Q: The target is a phage tail assembly protein, or possibly one domain of it: MNAVIDPKEFDAAQAAAAKAAAAADPYTYTHKLQKPLDYEGKHYESLTFNWGKLTGNDSIAIEAELTALNQPVIIPSMSAGYLIRMACRACTEPIGVDVIGAMSIRDYNTIRTKARNFLLRSDL

The starting nanobody, numbered sequentially along its chain, is: QVQLVESGGGLVQAGGSLRLSCAASGIDPSYARMAWYRQDPGKQRALVARITSDGITEYDDSVKGRFTISRDNAKNTVHLQMNSLKPEDTAVYYCNAFDRMIGLDYWGQGTQVTVSS

Structure prediction before any mutation:
Amino acid sequence: MNAVIDPKEFDAAQAAAAKAAAAADPYTYTHKLQKPLDYEGKHYESLTFNWGKLTGNDSIAIEAELTALNQPVIIPSMSAGYLIRMACRACTEPIGVDVIGAMSIRDYNTIRTKARNFLLRSDL
Amino acid sequence: QVQLVESGGGLVQAGGSLRLSCAASGIDPSYARMAWYRQDPGKQRALVARITSDGITEYDDSVKGRFTISRDNAKNTVHLQMNSLKPEDTAVYYCNAFDRMIGLDYWGQGTQVTVSS
Repeated sequence: MNAVIDPKEFDAAQAAAAKAAAAADPYTYTHKLQKPLDYEGKHYESLTFNWGKLTGNDSIAIEAELTALNQPVIIPSMSAGYLIRMACRACTEPIGVDVIGAMSIRDYNTIRTKARNFLLRSDL
Repeated sequence: QVQLVESGGGLVQAGGSLRLSCAASGIDPSYARMAWYRQDPGKQRALVARITSDGITEYDDSVKGRFTISRDNAKNTVHLQMNSLKPEDTAVYYCNAFDRMIGLDYWGQGTQVTVSS
């Protein structure tokens, strides 16, 4: 006996997949801190990064900043200094390397990885 | 390049007031934490007051209620209003800017405040 696929089950699966895809915005990432941070009188529980607002001018500025620190960038996607500054510029709040550096190492590495993944995505 | 230029120091009698000003250039005010430090002879600089780019302030306990830090991001300036001055407030006062994007502190040349009894 051959199994017959229920058309309603197939349509519902397609609708769920489309809804999931629409919810996945590749230009925005909201990070919930695994360890909330109190820094300079501010409490941080989540941060939102809008990668889509970044332009080539941001990349040029980051490389100039790191050159001034004698830490010139060879490969942006492999430079922690580049990636954390990229994240700071994408953040909806005006955070800097001091806030990123005060996070737990797991929160730090997750944010850095998300910045790297955005930089390397060829489908965008 | 970053430059910080202080003004407003001087000699004042106890109970009087002074307003210190610091003009910053070469730093983006959105990423600058600004502060005033004091230095007594032979000692390390000590924080007096600080203000974040979005206006969060912190003060040393000895100056709370007497000193007010403020900033004008459009002019890239920071001020310290010093009221009810005491002889123990006598020190050299330094403007400080921390560039949160670069991760470096910058300092002015200092301005002398002298409070006579």

A: All structures and effects described here come from computational prediction, and none rests on a binding measurement.

Q: What does E58Y+R100F do to the starting design?

A: The variant ranks lower. Binder E58, in CDR2, has no stable contact to lose. R100, in CDR3, lies against target D98, forms a salt bridge with it and makes a main-chain hydrogen bond with target V97. After the changes, the nanobody cannot be placed on the target with confidence. Losing the positive charge is a plausible cause, though the two changes cannot be separated.

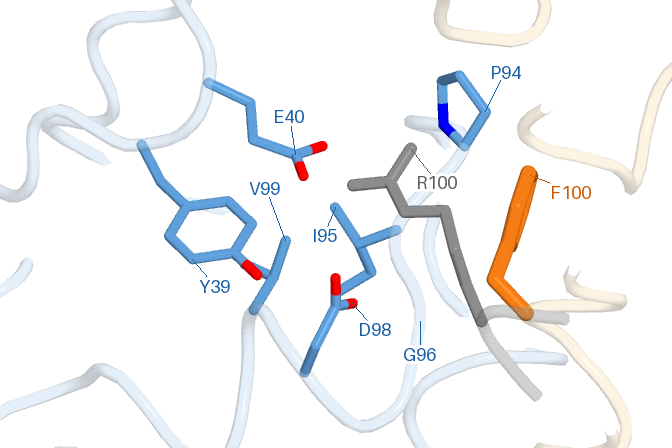
R100F is shown near target E40, G96 and D98, with the old side chain in gray, the new one in orange and target residues in blue. Throughout, dashed lines are the polar contacts of just the one model drawn; the text goes by what most predictions agree on, which may be fewer bonds.

Q: How does F98D fare?

A: It is predicted to diminish binding. The nanobody's F98, in CDR3, rests against the target's D98, which happens to share its number. With aspartate there, no reliable arrangement of the complex emerges. The change probably both removes a packing surface and sets one acid against another.

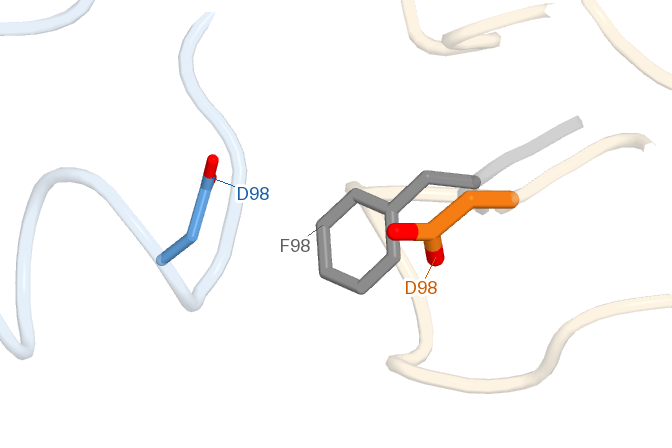
Binder change F98D is shown with the target's D98.

Q: And M101I?

A: This variant also ranks below the start. Binder M101, in CDR3, lies against C88 and R89 on a target helix, and with isoleucine the binding mode becomes uncertain. Both side chains are hydrophobic, so shape may be what matters: methionine is long and flexible, while isoleucine is shorter and branches next to the backbone.

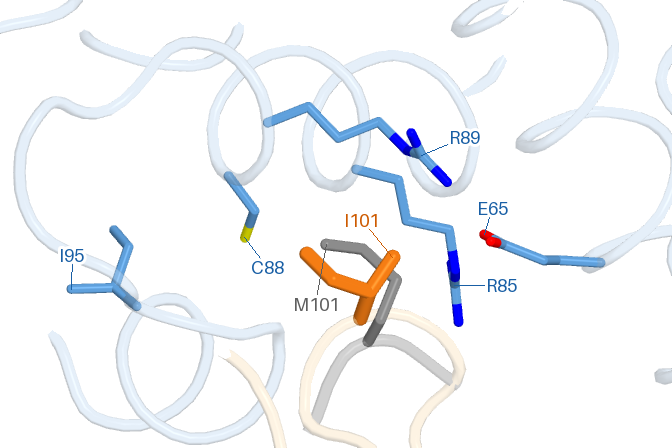
M101I is shown among target E65, R85, C88, R89 and I95.

Q: What happens with R100Y?

A: Predicted binding diminishes. Tyrosine can donate a hydrogen bond, but it cannot replace binder R100's salt bridge to target D98, and the docking is again unreliable. Because this change comes alone, it is more direct evidence that the site prefers arginine to an aromatic ring.

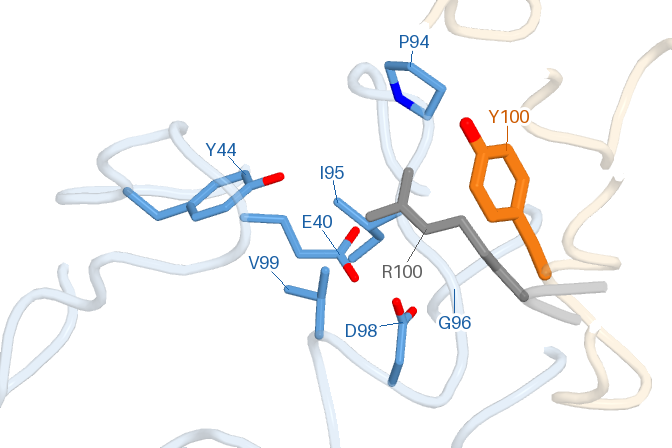
R100Y is shown near target E40, Y44, G96 and D98.

Q: What about Y31G+I56D?

A: The pair ranks lower. Binder Y31, in CDR1, touches target P94, and binder I56, in CDR2, touches target G41. Glycine removes the ring, while aspartate puts a charge where a hydrophobic side chain lay, not far from the acidic target E40. The complex is left without a trustworthy placement, and either change could be responsible.

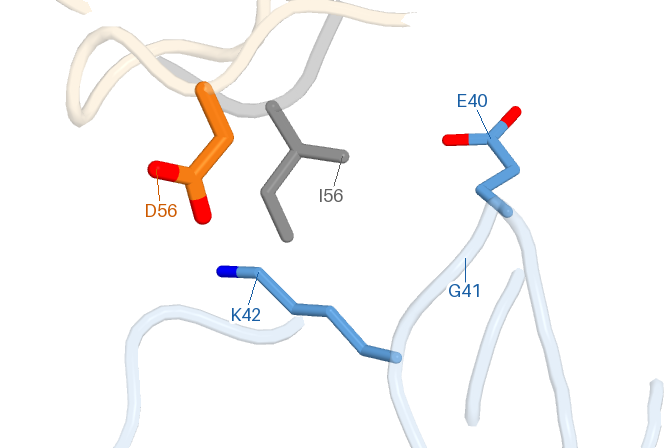
I56D is shown beside target E40, G41 and K42.

Q: What comes of G103M?

A: It is predicted to boost binding greatly, and it becomes the best design so far. Binder G103, in CDR3, only grazes target V97, whereas methionine settles against both V97 and D98. Binder M101 also gains contact with target E65, although binder I102 loses its hydrogen bond to the target's R85. The likely benefit is that a flexible, nonpolar side chain covers surface that glycine leaves bare.

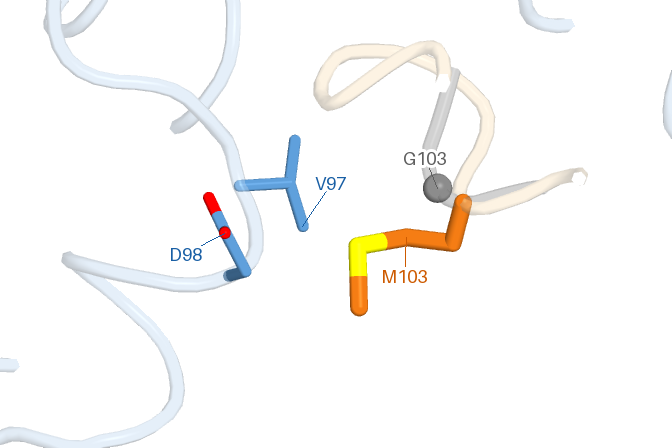
G103M is shown with target V97 and D98.

Q: With M103 in place, how does F98H do?

A: It ranks below the best design so far. The binder's phenylalanine leans on the target's D98, but histidine keeps no lasting contact. Together with the aspartate result, this suggests that the position favors a large nonpolar ring over smaller, more polar groups.

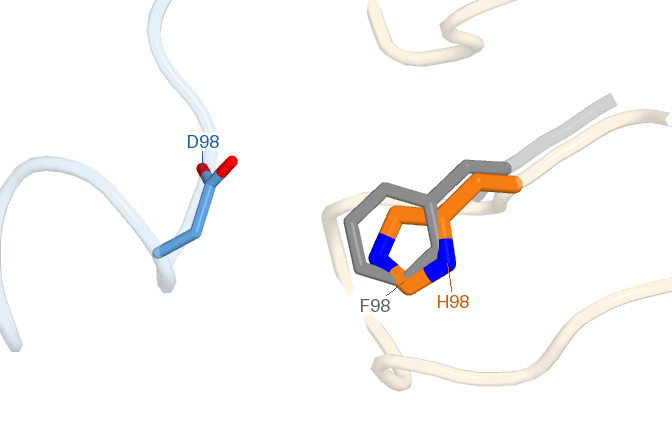
Binder change F98H is shown with the target's D98.

Q: What is the effect of Y31L?

A: Predicted binding is sharply diminished. Binder Y31 now lies against target P94 and I95, whereas leucine only brushes I95 and G96. Elsewhere, binder R100 loses a salt bridge it has formed with target E40, and M101 loses contact with target E65, though I56 picks up target G41. Hydrophobicity alone seems insufficient here, perhaps because the ring's reach and flat face help seat the neighboring loops.

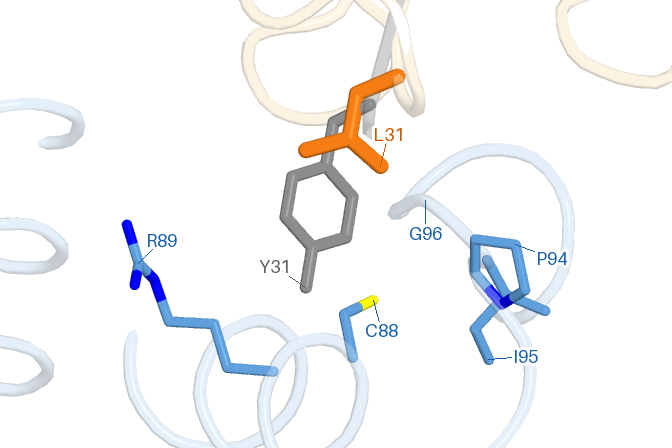
Y31L is shown near target R89, P94, I95 and G96.

Q: And D54R?

A: The variant ranks lower. Binder D54, in CDR2, forms a salt bridge with K42 on a target strand. Arginine still touches that lysine, but brings a positive charge close to another. Trading attraction for repulsion probably accounts for the drop.

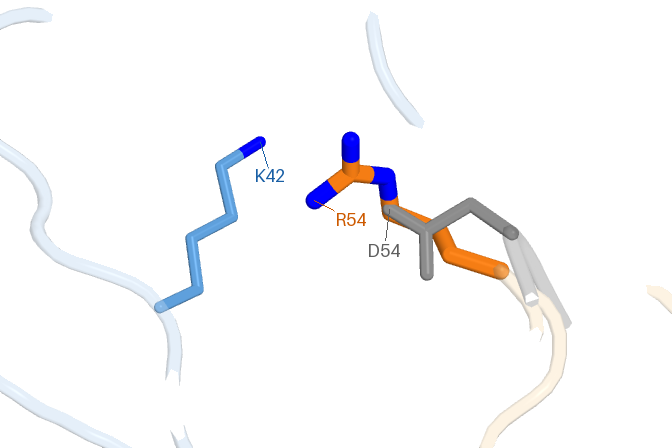
D54R is shown with target K42.

Q: How does S30R+I102L compare?

A: It ranks higher, and both changes carry forward into the best design so far. In CDR3, leucine at 102 lies against target E65 and L69, just as isoleucine does. In CDR1, serine at 30 scarcely reaches target P94, and arginine ends up near the like-charged target K53. Binder D54 gains contact with P94 as Y31 loses it. These contacts do not clearly explain the gain, and neither change can take the credit alone.

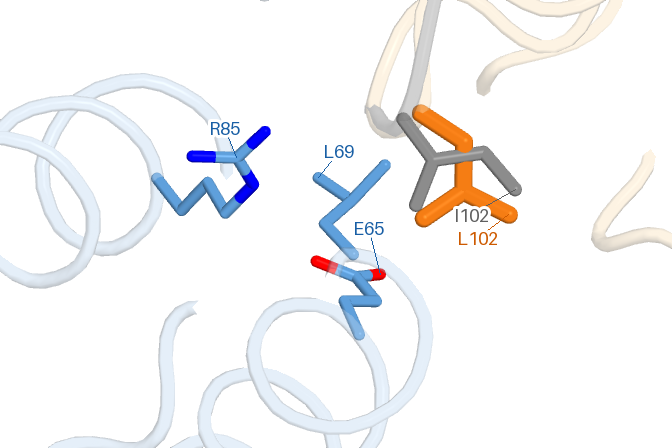
I102L is shown with target E65, L69 and R85.

Q: What does R30N+Y31E do?

A: It ranks far lower. Asparagine at binder position 30 escapes the like charge of target K53 but finds no steady partner. Binder Y31, by now resting on target R89 and I95, gives way to a glutamate that sits near the acidic target E65. Binder R100 loses its links to target E40 and G96, and D54 leaves target P94. New contacts from binder I56 to target G41 and from L104 to target L69 do not compensate. Replacing the ring with an acid is the likelier cause, though it is not isolated.

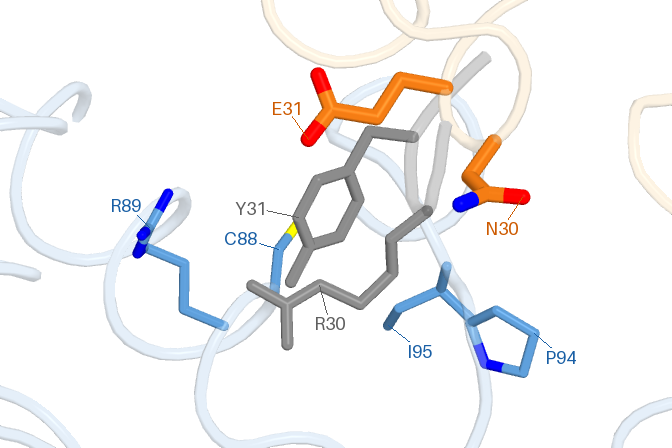
Y31E+R30N is shown near target C88, R89, P94 and I95.

Q: And M101D+M103F?

A: This pair is predicted to diminish binding severely. Binder M101 is nestled among target E65, R85, C88 and R89, with a backbone hydrogen bond to R85, while M103 covers target V97 and D98. With both replaced, no dependable complex is predicted. Aspartate may be too short and polar for the first site, and phenylalanine too rigid for the second, but their effects cannot be told apart.

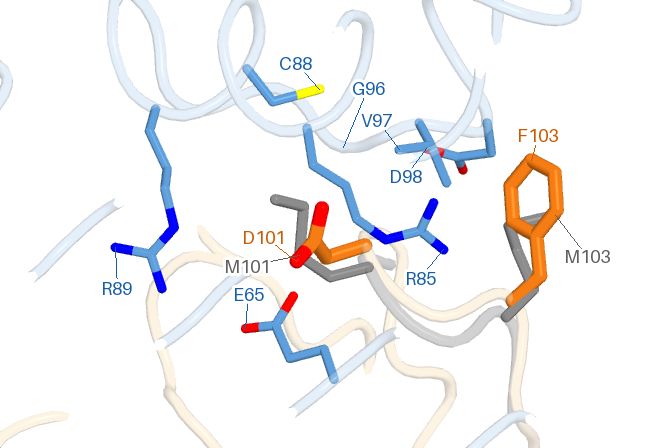
M101D+M103F is shown with target E65, R85, C88, R89, V97 and D98.

Q: Where does R30I+L102Y land?

A: It ranks below the best design so far. Isoleucine at binder position 30 trades the proximity to target K53 for contact with target P94, and tyrosine at 102 keeps leucine's partners, target E65 and L69. However, binder Y31 loses target R89, and M101 loses target E65. A change can look harmless locally while its neighbors give up contacts.

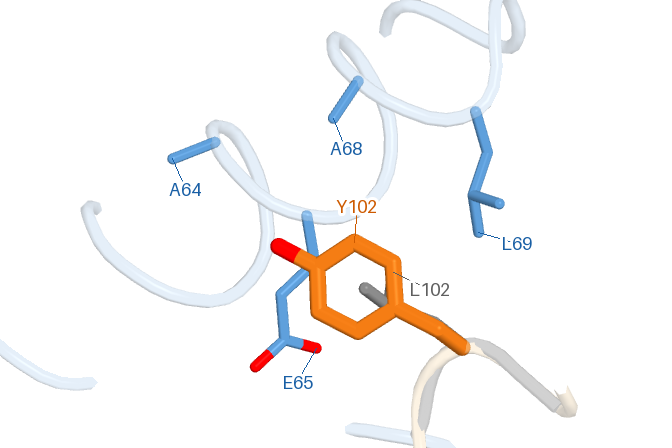
L102Y is shown beside target A64, E65, A68 and L69.

Q: What about Y31W+L102Y?

A: Binding is predicted to diminish. Tryptophan at binder position 31 stays against target R89, but replaces tyrosine's packing against target I95 with a hydrogen bond to that residue's backbone. Y102 again touches target E65 and L69, and binder M101 again loses E65. That recurring loss hints that tyrosine at 102 crowds its neighbor, although it never appears as a single change.

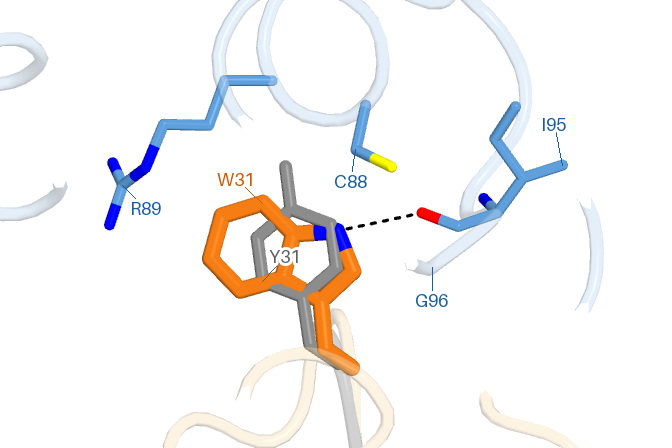
Y31W is shown with target C88, R89, I95 and G96.

Q: How does D28Q+T52Y turn out?

A: The variant ranks much lower. In CDR1, binder D28 only skims target R89, and glutamine makes similarly faint contact with R89 and E65. In CDR2, tyrosine at 52 presses against target E40, which threonine hardly reaches. Binder R100 gains a hydrogen bond to the backbone of target P94, but loses its salt bridge to E40 and its contact with G96. The new ring may displace R100 from E40, though D28Q could also contribute.

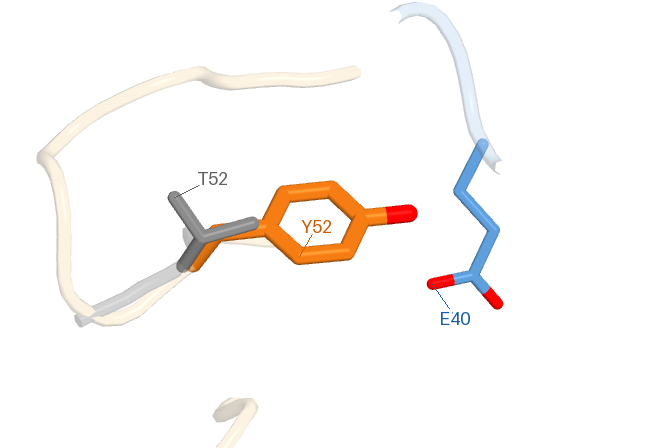
T52Y is shown with target E40.

Q: And Y31F+E58K?

A: It is predicted to boost binding, and both changes are kept. Phenylalanine at binder position 31 preserves tyrosine's contacts with target R89 and I95 and adds C88. Binder position 58 has no stable contact as either glutamate or lysine. A ring without a hydroxyl may fit this partly nonpolar patch more closely, but the charge reversal at 58 could also act from a distance.

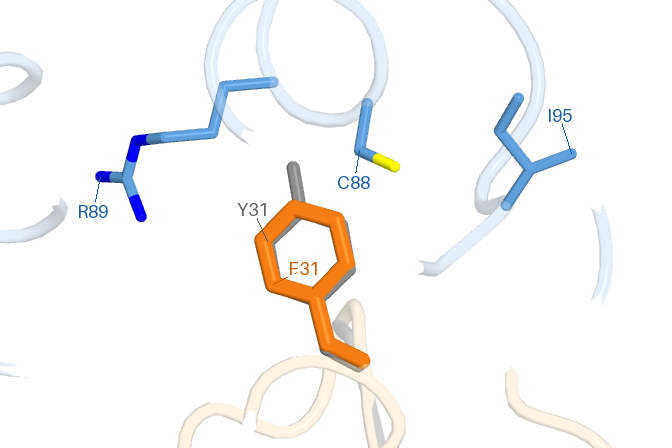
Y31F is shown with target C88, R89 and I95.

Q: Which design is best overall?

A: The one carrying S30R+Y31F+E58K+I102L+G103M. It ranks far higher than the start, and its interface is predicted with confidence. Its sequence is: QVQLVESGGGLVQAGGSLRLSCAASGIDPRFARMAWYRQDPGKQRALVARITSDGITKYDDSVKGRFTISRDNAKNTVHLQMNSLKPEDTAVYYCNAFDRMLMLDYWGQGTQVTVSS

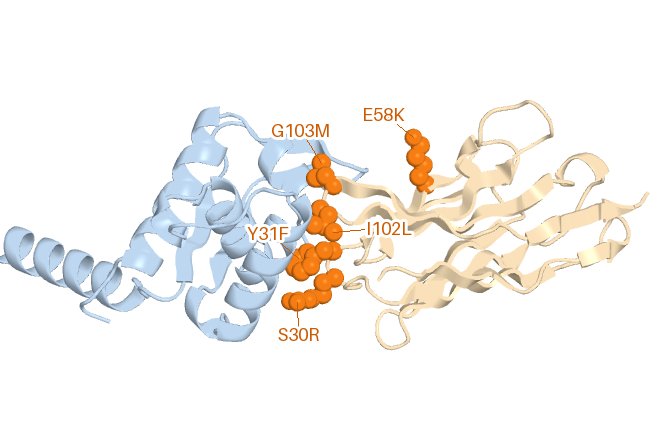
The whole final complex is shown with the target in pale blue, the binder in pale orange and the side chains that differ from the start as orange spheres.

Q: What does this target want from a binder?

A: The predictions favor a CDR3 that pairs a positive charge with a run of nonpolar side chains. Binder R100 forms salt bridges with target E40 and D98, and a main-chain hydrogen bond with V97. A flexible M101 fits among target E65, R85 and C88, and L102 lies against E65 and L69. M103 covers target V97 and D98, and provides the clearest gain from a single change. Phenylalanine is also preferred at binder position 98, although it is not among the main final contacts.

In the other loops, the predictions favor a phenylalanine or tyrosine ring at binder position 31, by target R89 and I95. They also favor complementary charges, with binder D54 meeting target K42 and binder R33, whose position is never varied, meeting target E40. Binder I56 adds packing against K42. The value of R30 and K58 is unresolved, since R30 ends up near the like-charged target R89 and K58 has no steady partner.

The predictions disfavor an aromatic at binder position 100, branching at 101, small polar groups at 98, leucine at 31 and a positive charge at 54. Tyrosine at 52 or 102 is suspect, though seen only in pairs. Several of the largest drops coincide with R100 losing target E40, so a new contact is best judged alongside what happens to the existing ones.